# Designing a minibinder against a carboxymuconolactone decarboxylase-like protein

The target is a carboxymuconolactone decarboxylase-like domain-containing protein from *Faecalitalea cylindroides*.

Target sequence: MLTKVIYIDIDRKSYPMTFSLACLKHMDSIQMIASKVQKNQSISDSAEVIARMLSAMITSGCYYCNEMHLTNYKNSPAENGKIKPLSEEKILHFIPADEQSLKYVVQKIQLCVNVSNAKSINAVNSVNSKKKKKKR

Starting binder: MSALKDFIRFLDILISALKKLAKKAKSEDTKEFLESAIKNFERLRKRVEKEYEKEIREEEEEESES

A model of the two together, with the target as the first chain:
């Protein structure tokens, strides 16, 4: 497996999550996420931000698994070998249910970000270590 | 182009959302969990910011030779 995939259980299915630096290049929409949270007063602003971030990570994970043919696993939501990403709207129905679910989602986001950024940060640190010797 | 700048933006938005959720947490256990996650993301943000500043400095040095 070339990319570390994190799995989150939503509605009894295990959805893949990735956090790609290539996706970050298109994050002009991060500011749009903040703007939409301010405009949407019907749901907790912060829960909606979390749901949008989770939706982006699941979408990225679904595309990766579909492209790499990694869709036949236990509790996979795949139909005909393809996983359809979850919309923000569906995720909002699951996330704000209780504090336990919130902690679970935040834990998964944290793990996904840390695993993906360990690769990117480690690559930069390795180059810096060759030039300067790692001091930490 | 700066994936690291976009990452900093992502972390800022995430940290802000987590702080609001920690304020509204009903149980002390949830509040402590969220505060710990916030501290971890703030630490990561500092590392990413330092790497971004190095990247900018190196780009300026390369461009000054053209």
């Amino acid at each position: 497996m070339l990319t570390k995939v994190i799995y989150i259980d939503i509605d009894r299915k295990s959805y893949p999550m990735t956090f790609s630096l290539a996706c970050l290049k298109h994050m002009d929409s991060i500011q749009m996420i903040a703007s939409k949270v301010q405009k949407n007063q019907s749901i907790s602003d912060s829960a909606e931000v979390i749901a949008r971030m989770l939706s982006a990570m699941i979408t990225s994970g679904c595309y990766y698994c579909n492209e790499m043919h990694l869709t036949n696993y236990k509790n996979s939501p795949a139909e005909n070998g393809k996983i359809k990403p979850l919309s923000e709207e569906k995720i909002l129905h699951f996330i704000p249910a209780d504090e336990q679910s919130l902690k679970y989602v935040v834990q998964k986001i944290q793990l996904c970000v840390n695993v993906s950024n360990a690769k990117s940060i480690n690559a930069v640190n390795s180059v810096n270590s060759k030039k300067k010797k790692k001091k930490r | 182009m700066s994936a690291l700048k976009d990452f900093i933006r992502f972390l800022d938005i995430l940290i802000s959302a987590l702080k609001k959720l920690a304020k509204k947490a009903k149980s002390e256990d949830t509040k402590e969990f969220l505060e710990s996650a916030i501290k971890n993301f703030e630490r990561l943000r500092k590392r990413v910011e330092k790497e971004y500043e190095k990247e900018i400095r190196e780009e300026e040095e390369e461009e000054s030779e053209s």

All structures here are computer models, and every binding outcome is a prediction drawn from them.

## The two helices and their aromatic contacts

The first mutant combines S16L and L44K. In the starting binder, S16 has no steady contact and L44 only grazes target V113 and N114. Predicted binding is essentially unchanged, so the starting design remains the current lead. L16 reaches target Q38, while K44 packs against target V113 and hydrogen-bonds to the backbone of S116, but these contacts bring no net gain.

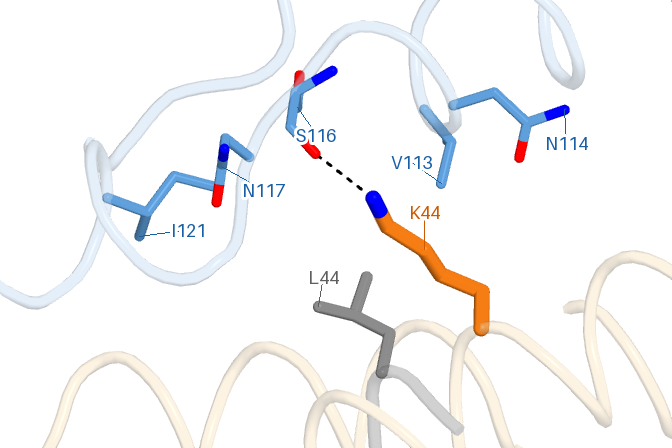
L44K near target V113, N114 and S116, with the old side chain in gray, the new one in orange and target residues in blue. Throughout, dashed lines are the polar contacts of just the one model drawn; only those that persist from model to model count as bonds in the text.

Next come F7Y, F10W and L14R, all in helix 1. F7 and F10 share target F19, L24 and V113; F10 also reaches target M27, M53 and M57, and L14 rests on M53. Predicted binding is far weaker, and no reliable bound arrangement emerges. Placing arginine's charge against a greasy methionine is a plausible cause, although the enlarged rings could contribute.

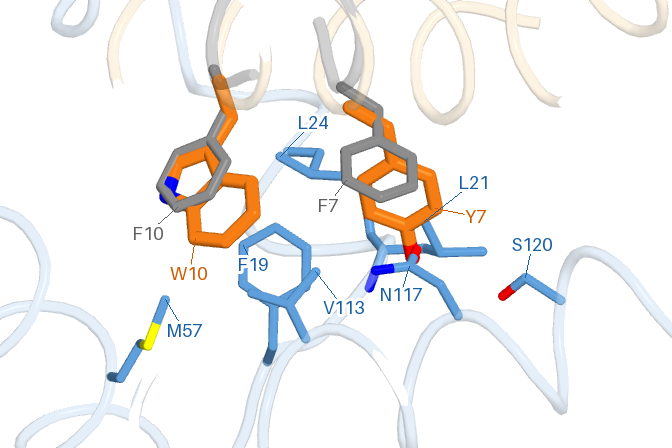
F7Y and F10W, overlaid on the earlier design's pose, near target F19, L24 and V113.

In helix 2, D29I, L44R and R47N replace a salt bridge to target K103, a marginal leucine and an arginine without a steady partner. The mutant underperforms badly in silico. R44 hydrogen-bonds to target N114 and N47 stays unengaged, but I29 hardly reaches K103. Removing that lysine's polar partner may cost more than R44 supplies.

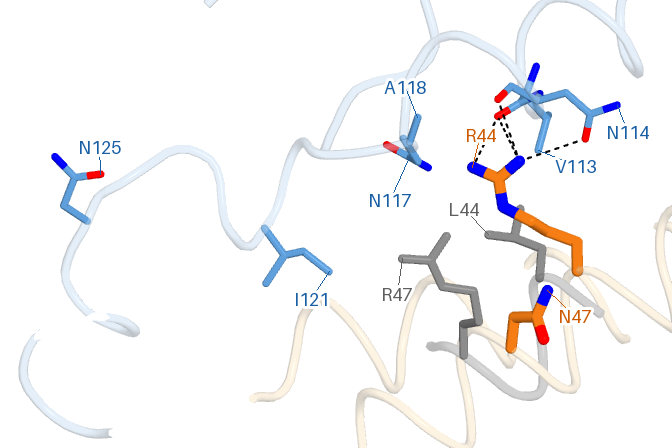
L44R and R47N near target V113, N114 and N117.

I13T shrinks a side chain lying on target I30 and M53, while E28K reverses a charge with no steady contact. Predicted binding holds level, and the current lead stays. T13 keeps both packing partners and hydrogen-bonds to target Q31, while K28 remains free. Position 13 seems to border polar surface, where a small hydroxyl-bearing residue is acceptable.

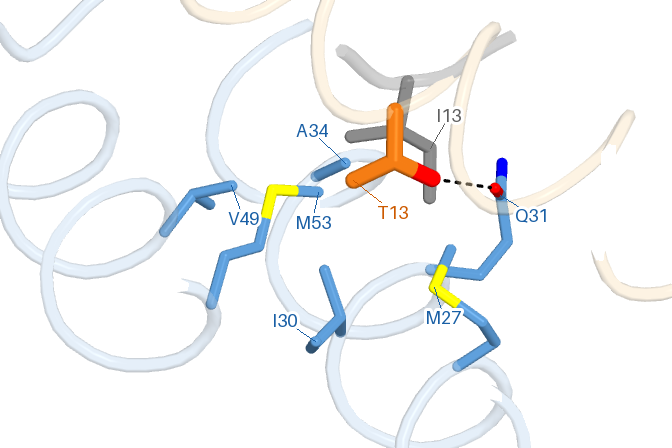
I13T among target I30, Q31 and M53.

A3V, T30Y and F41T alter widely separated sites. A3 touches target L21, T30 hydrogen-bonds to target E99 and packs against K103, and F41 covers target Q110 and V113. The mutant performs about as well as the current lead in silico and is not kept. V3 retains its partner, Y30 trades the hydrogen bond for packing on target L102, and T41 gives up packing for a hydrogen bond to Q110. These exchanges may roughly cancel.

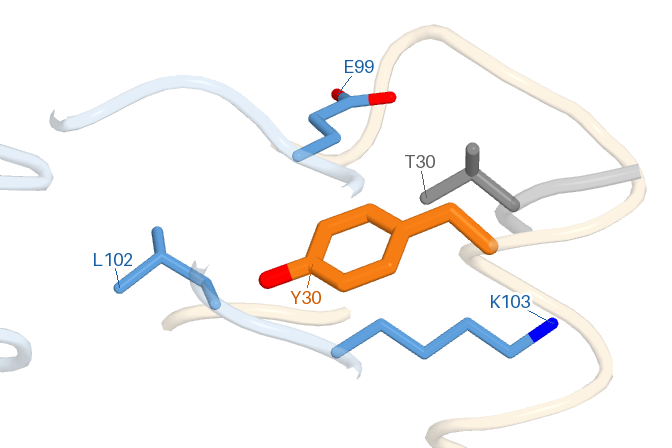
T30Y beside target E99, L102 and K103.

## The target-facing side of helix 1

A17D and R57E introduce acids at an alanine nestled against target S46 and V49 and at an arginine with no steady contact. The pair is predicted to weaken binding severely, leaving the binder's placement uncertain. D17 is the likelier cause, since a snug site suited to a methyl group offers little room or water for a carboxylate.

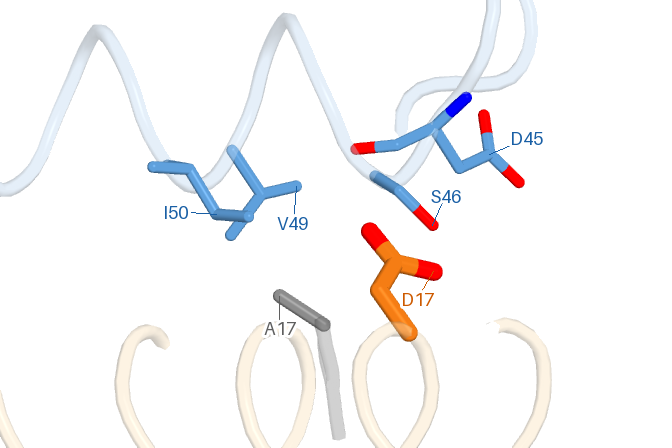
A17D near target D45, S46 and V49.

The next mutant carries I13N, A25R and A37L. I13 packs on target I30 and M53, while A25 skims target E99 and A37 skims target V106 and Q110. Predicted binding is much weaker, and the complex cannot be modeled with confidence. Because threonine is tolerated at 13, polarity there is an incomplete explanation; larger residues at the alanine sites may crowd the interface.

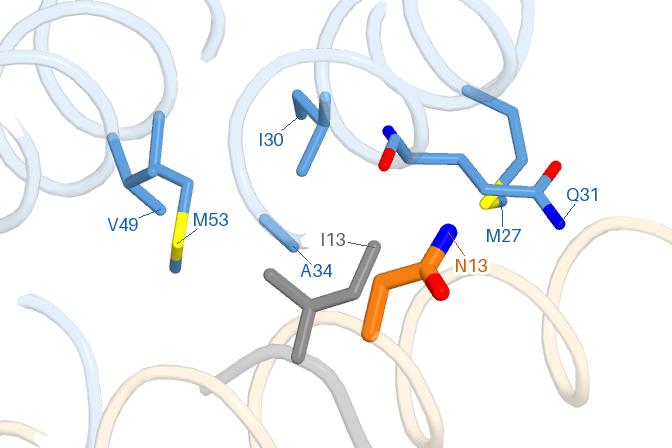
I13N near target I30, Q31 and M53.

F10P and L18Y replace the ring in the hydrophobic patch around target M53 and the leucine touching target V106. This mutant falls far short in silico, with no dependable docking position. Proline removes a broad packing surface and tends to break helices, which could suffice to explain the result and leaves tyrosine's effect unknown.

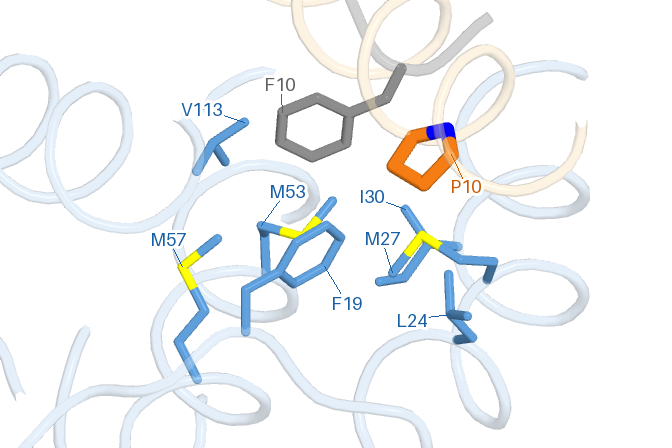
F10P near target F19, L24, M27 and M53.

L18F again changes the contact with target V106, this time alongside R57W at a site with no steady partner. Predicted binding is again much weaker. F18 keeps V106 and adds target I50, while W57 makes no lasting contact. The contacts do not explain the loss, though a rigid ring may fit less comfortably than leucine.

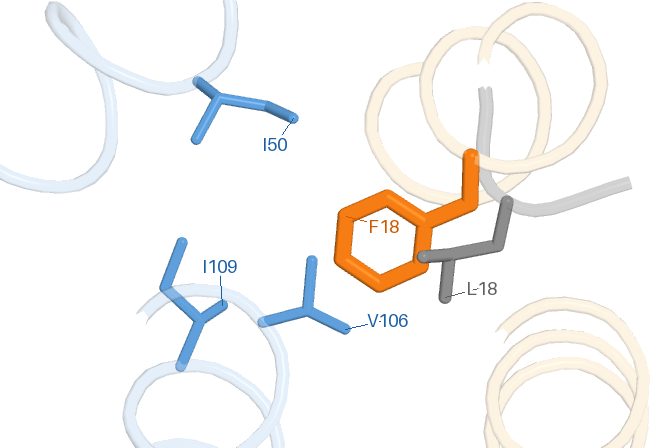
L18F near target I50, V106 and I109.

F10W, I13S and S16L alter successive turns of helix 1: F10 in the hydrophobic patch, I13 on target I30 and M53, and the unengaged S16. The mutant outperforms the starting design in silico and becomes the current lead, carrying all three substitutions forward. W10 keeps the old ring's partners except target M57, S13 touches the target only lightly, and L16 packs on target A34, V37 and Q38. Serine may make room for the larger indole, although no substitution can be credited alone. Tryptophan's success here also shifts suspicion in the earlier F10W mutant toward its companions.

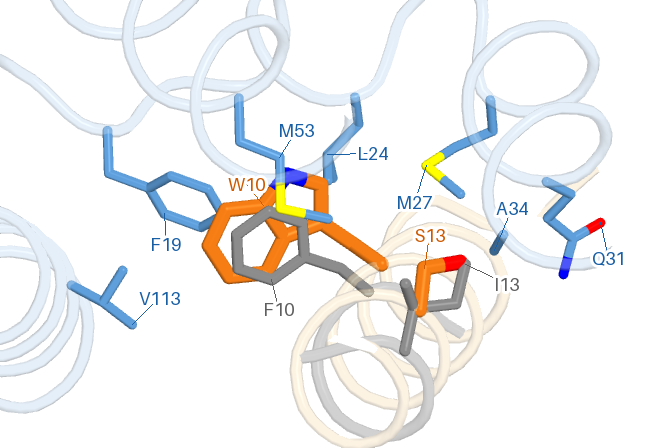
F10W and I13S near target F19, L24, M27, Q31 and M53.

## Helix 2 and the interface rim

Applied to this lead, D6E, A37L and E51A change an aspartate resting on target L24, the alanine close to target V106 and Q110, and a glutamate without a steady contact. They are predicted to weaken binding drastically, and the model finds no convincing complex. Both mutants containing A37L behave this way, suggesting that position 37 has little spare room, though neither isolates it.

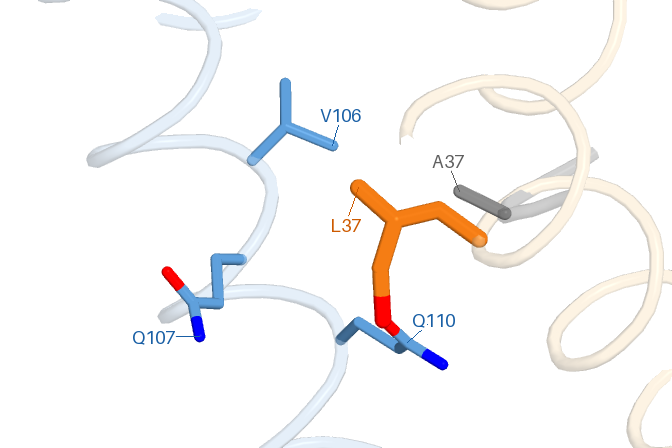
A37L facing target V106, Q107 and Q110.

K24L, D29N and E58L each remove a charge. K24 packs on target I43 and hydrogen-bonds to the backbone of Q41, D29 pairs with target K103, and E58 is unengaged. Predicted binding stays about the same, and the current lead is retained. L24 of the binder preserves the I43 packing, N29 hydrogen-bonds to K103, and L58 stays free. A neutral polar group can apparently stand in for the salt bridge.

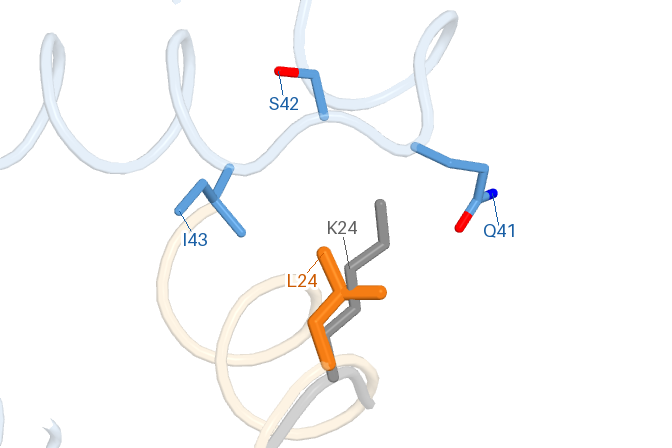
K24L beside target Q41, S42 and I43.

M1N changes the unengaged first residue, and L44K replaces a leucine that now brushes target V113 and N117. Predicted binding is stronger, and both substitutions enter the current lead. N1 still has no steady contact, whereas K44 lays its hydrocarbon stem on target V113 and hydrogen-bonds to N114. Elsewhere, binder W10 reaches target M57 and the backbone of binder A17 hydrogen-bonds to target S46. Lysine is the more plausible contributor, but it brought no net gain in the first mutant, so its value may depend on the surrounding sequence.

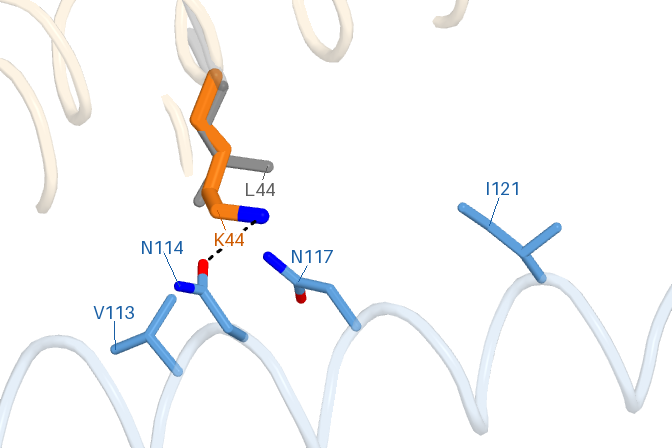
L44K near target V113, N114 and N117.

## Packing across the hydrophobic face

D6N and L18F modify the contacts with target L24 and V106, respectively. The mutant underperforms the current lead by a wide margin in silico. N6 keeps its partner and F18 again adds target I50, but binder W10 shifts from target V113 toward C23 and I30, and the hydrogen bond from binder A17 disappears. A ring at 18 may displace helix 1, consistent with the poor predictions for every aromatic tried there.

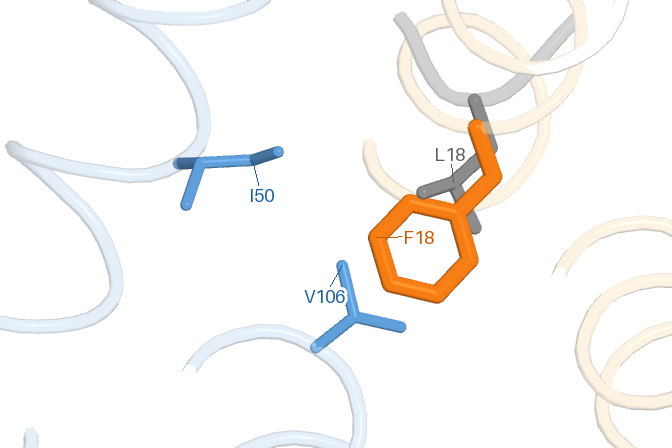
L18F beside target I50 and V106.

F7K, L16F and L21I follow. F7 packs on target F19 and V113, L16 on target Q38, and binder L21 on target I43, S46 and L102. Predicted binding weakens sharply. F16 adds target V37 and I21 keeps its partners, but K7 loses V113, and the hydrogen bonds from binder A17 and K20 vanish. A charge in place of a ring on hydrophobic surface is the most likely liability.

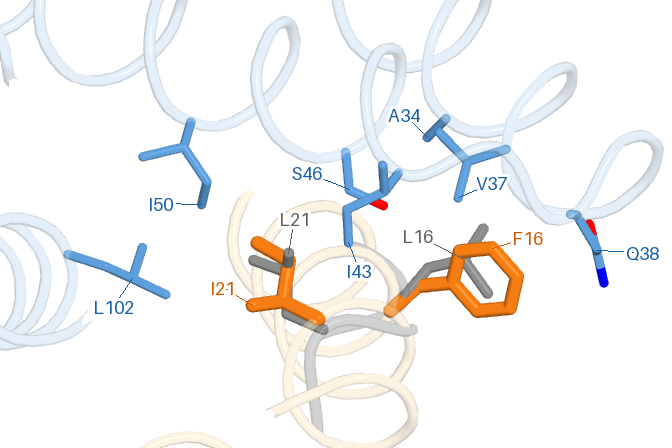
L21I and L16F near target V37, Q38, I43, S46 and L102.

F7Q, W10L and K24F replace both rings on target F19 and V113, together with the lysine on target I43. The combination is predicted to weaken binding greatly. F24 preserves the I43 contact, but Q7 scarcely touches the target, and L10, despite gaining target I30, loses L24, M57 and V113. The smaller side chains probably leave the patch underfilled.

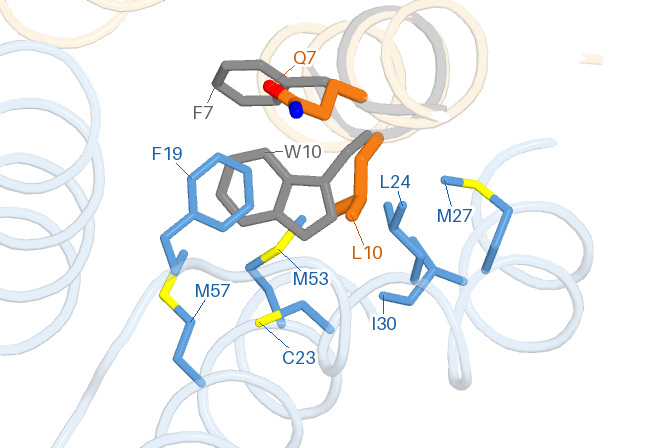
W10L and F7Q near target F19, L24, M27, M53 and M57.

## Polar contacts beside the aromatic residues

R9Y, L16D and F33M affect both helices. R9 forms a salt bridge with target D28, hydrogen-bonds to Q31 and packs on M27; L16 rests on target Q38; and F33 spans target K103, V106 and Q107. Predicted binding is far weaker. Y9 and D16 make only glancing contact, and M33 loses Q107. With contacts eroded at every site, the cost may well be shared.

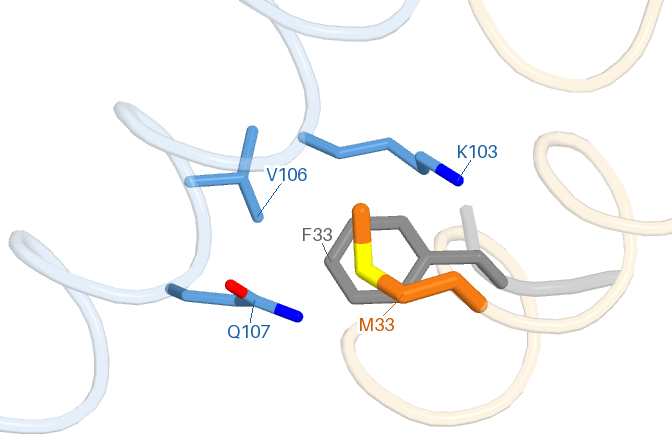
F33M near target K103, V106 and Q107.

R9F removes the same polar network, S13I restores the original isoleucine at a lightly touching site, and N40D changes a residue that grazes target Q110. The mutant underperforms in silico. F9 packs on target I30 and A34, I13 on target A34 and M53, and D40 hydrogen-bonds to target Q110 and N114. These gains apparently fail to repay the loss of arginine's interactions, and isoleucine may also crowd binder W10.

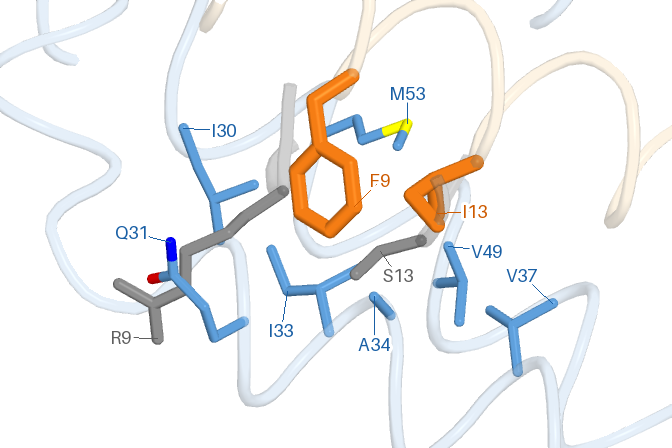
S13I and R9F near target I30, Q31, A34 and M53.

F7Y, S13D and F33Q add polarity at the ring on target F19 and V113, the serine near target M27 and Q31, and the ring spanning target K103, V106 and Q107. Predicted binding is weaker. Y7 exchanges V113 for target I121, Q33 keeps only K103, and D13 remains loosely engaged. Binder R9 also loses its bonds to target D28 and Q31, perhaps because the new aspartate a turn away competes for it.

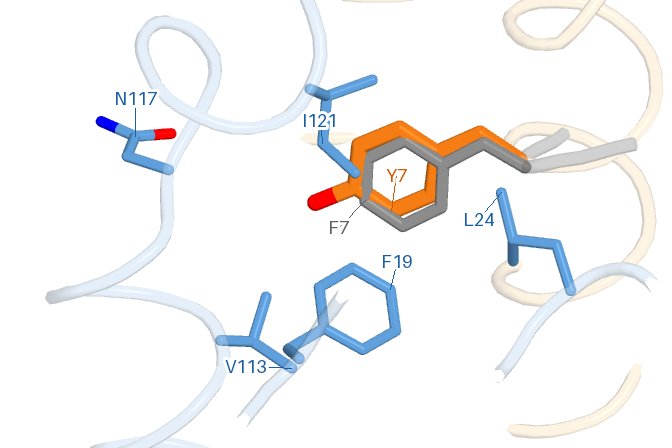
F7Y near target F19, V113 and I121.

## What the target asks of a binder

The best design carries M1N, F10W, I13S, S16L and L44K. Its interface is modeled with confidence, and its predicted binding is far stronger than that of the starting binder.

Final binder: NSALKDFIRWLDSLILALKKLAKKAKSEDTKEFLESAIKNFERKRKRVEKEYEKEIREEEEEESES

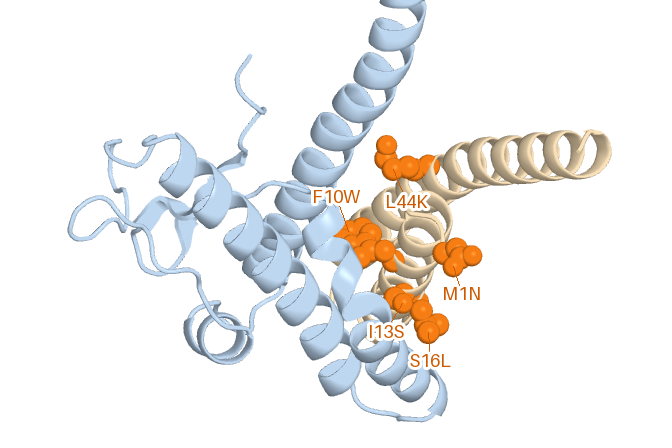
The whole final complex, with the target in pale blue, the binder in pale orange and side chains that differ from the start as orange spheres.

The predictions favor a large aromatic at binder position 10, filling the patch formed by target F19, L24, M27, M53, M57 and V113, with phenylalanine beside it at 7. Tryptophan does well there in combination with serine at 13 and leucine at 16. Leucines at 14, 18 and 21 continue the hydrophobic face, A17 fits closely against target S46 and V49, and F33 covers target K103, V106 and Q107.

Around this core, the models favor arginine at binder position 9 for target D28 and Q31, a polar partner at 29 for target K103 and, in the improved sequence, lysine at 44 for target V113 and N114. Binder positions 24, 30 and 41 appear more forgiving.

Because substitutions were tested in groups, the cautions are inferences. The predictions argue against charges at 7, 14 and 17, proline or leucine at 10, aromatics at 18, leucine at 37 and the loss of F33 or R9. Added contacts alone are a poor guide; the favored designs keep the central rings well seated and their polar neighbors paired.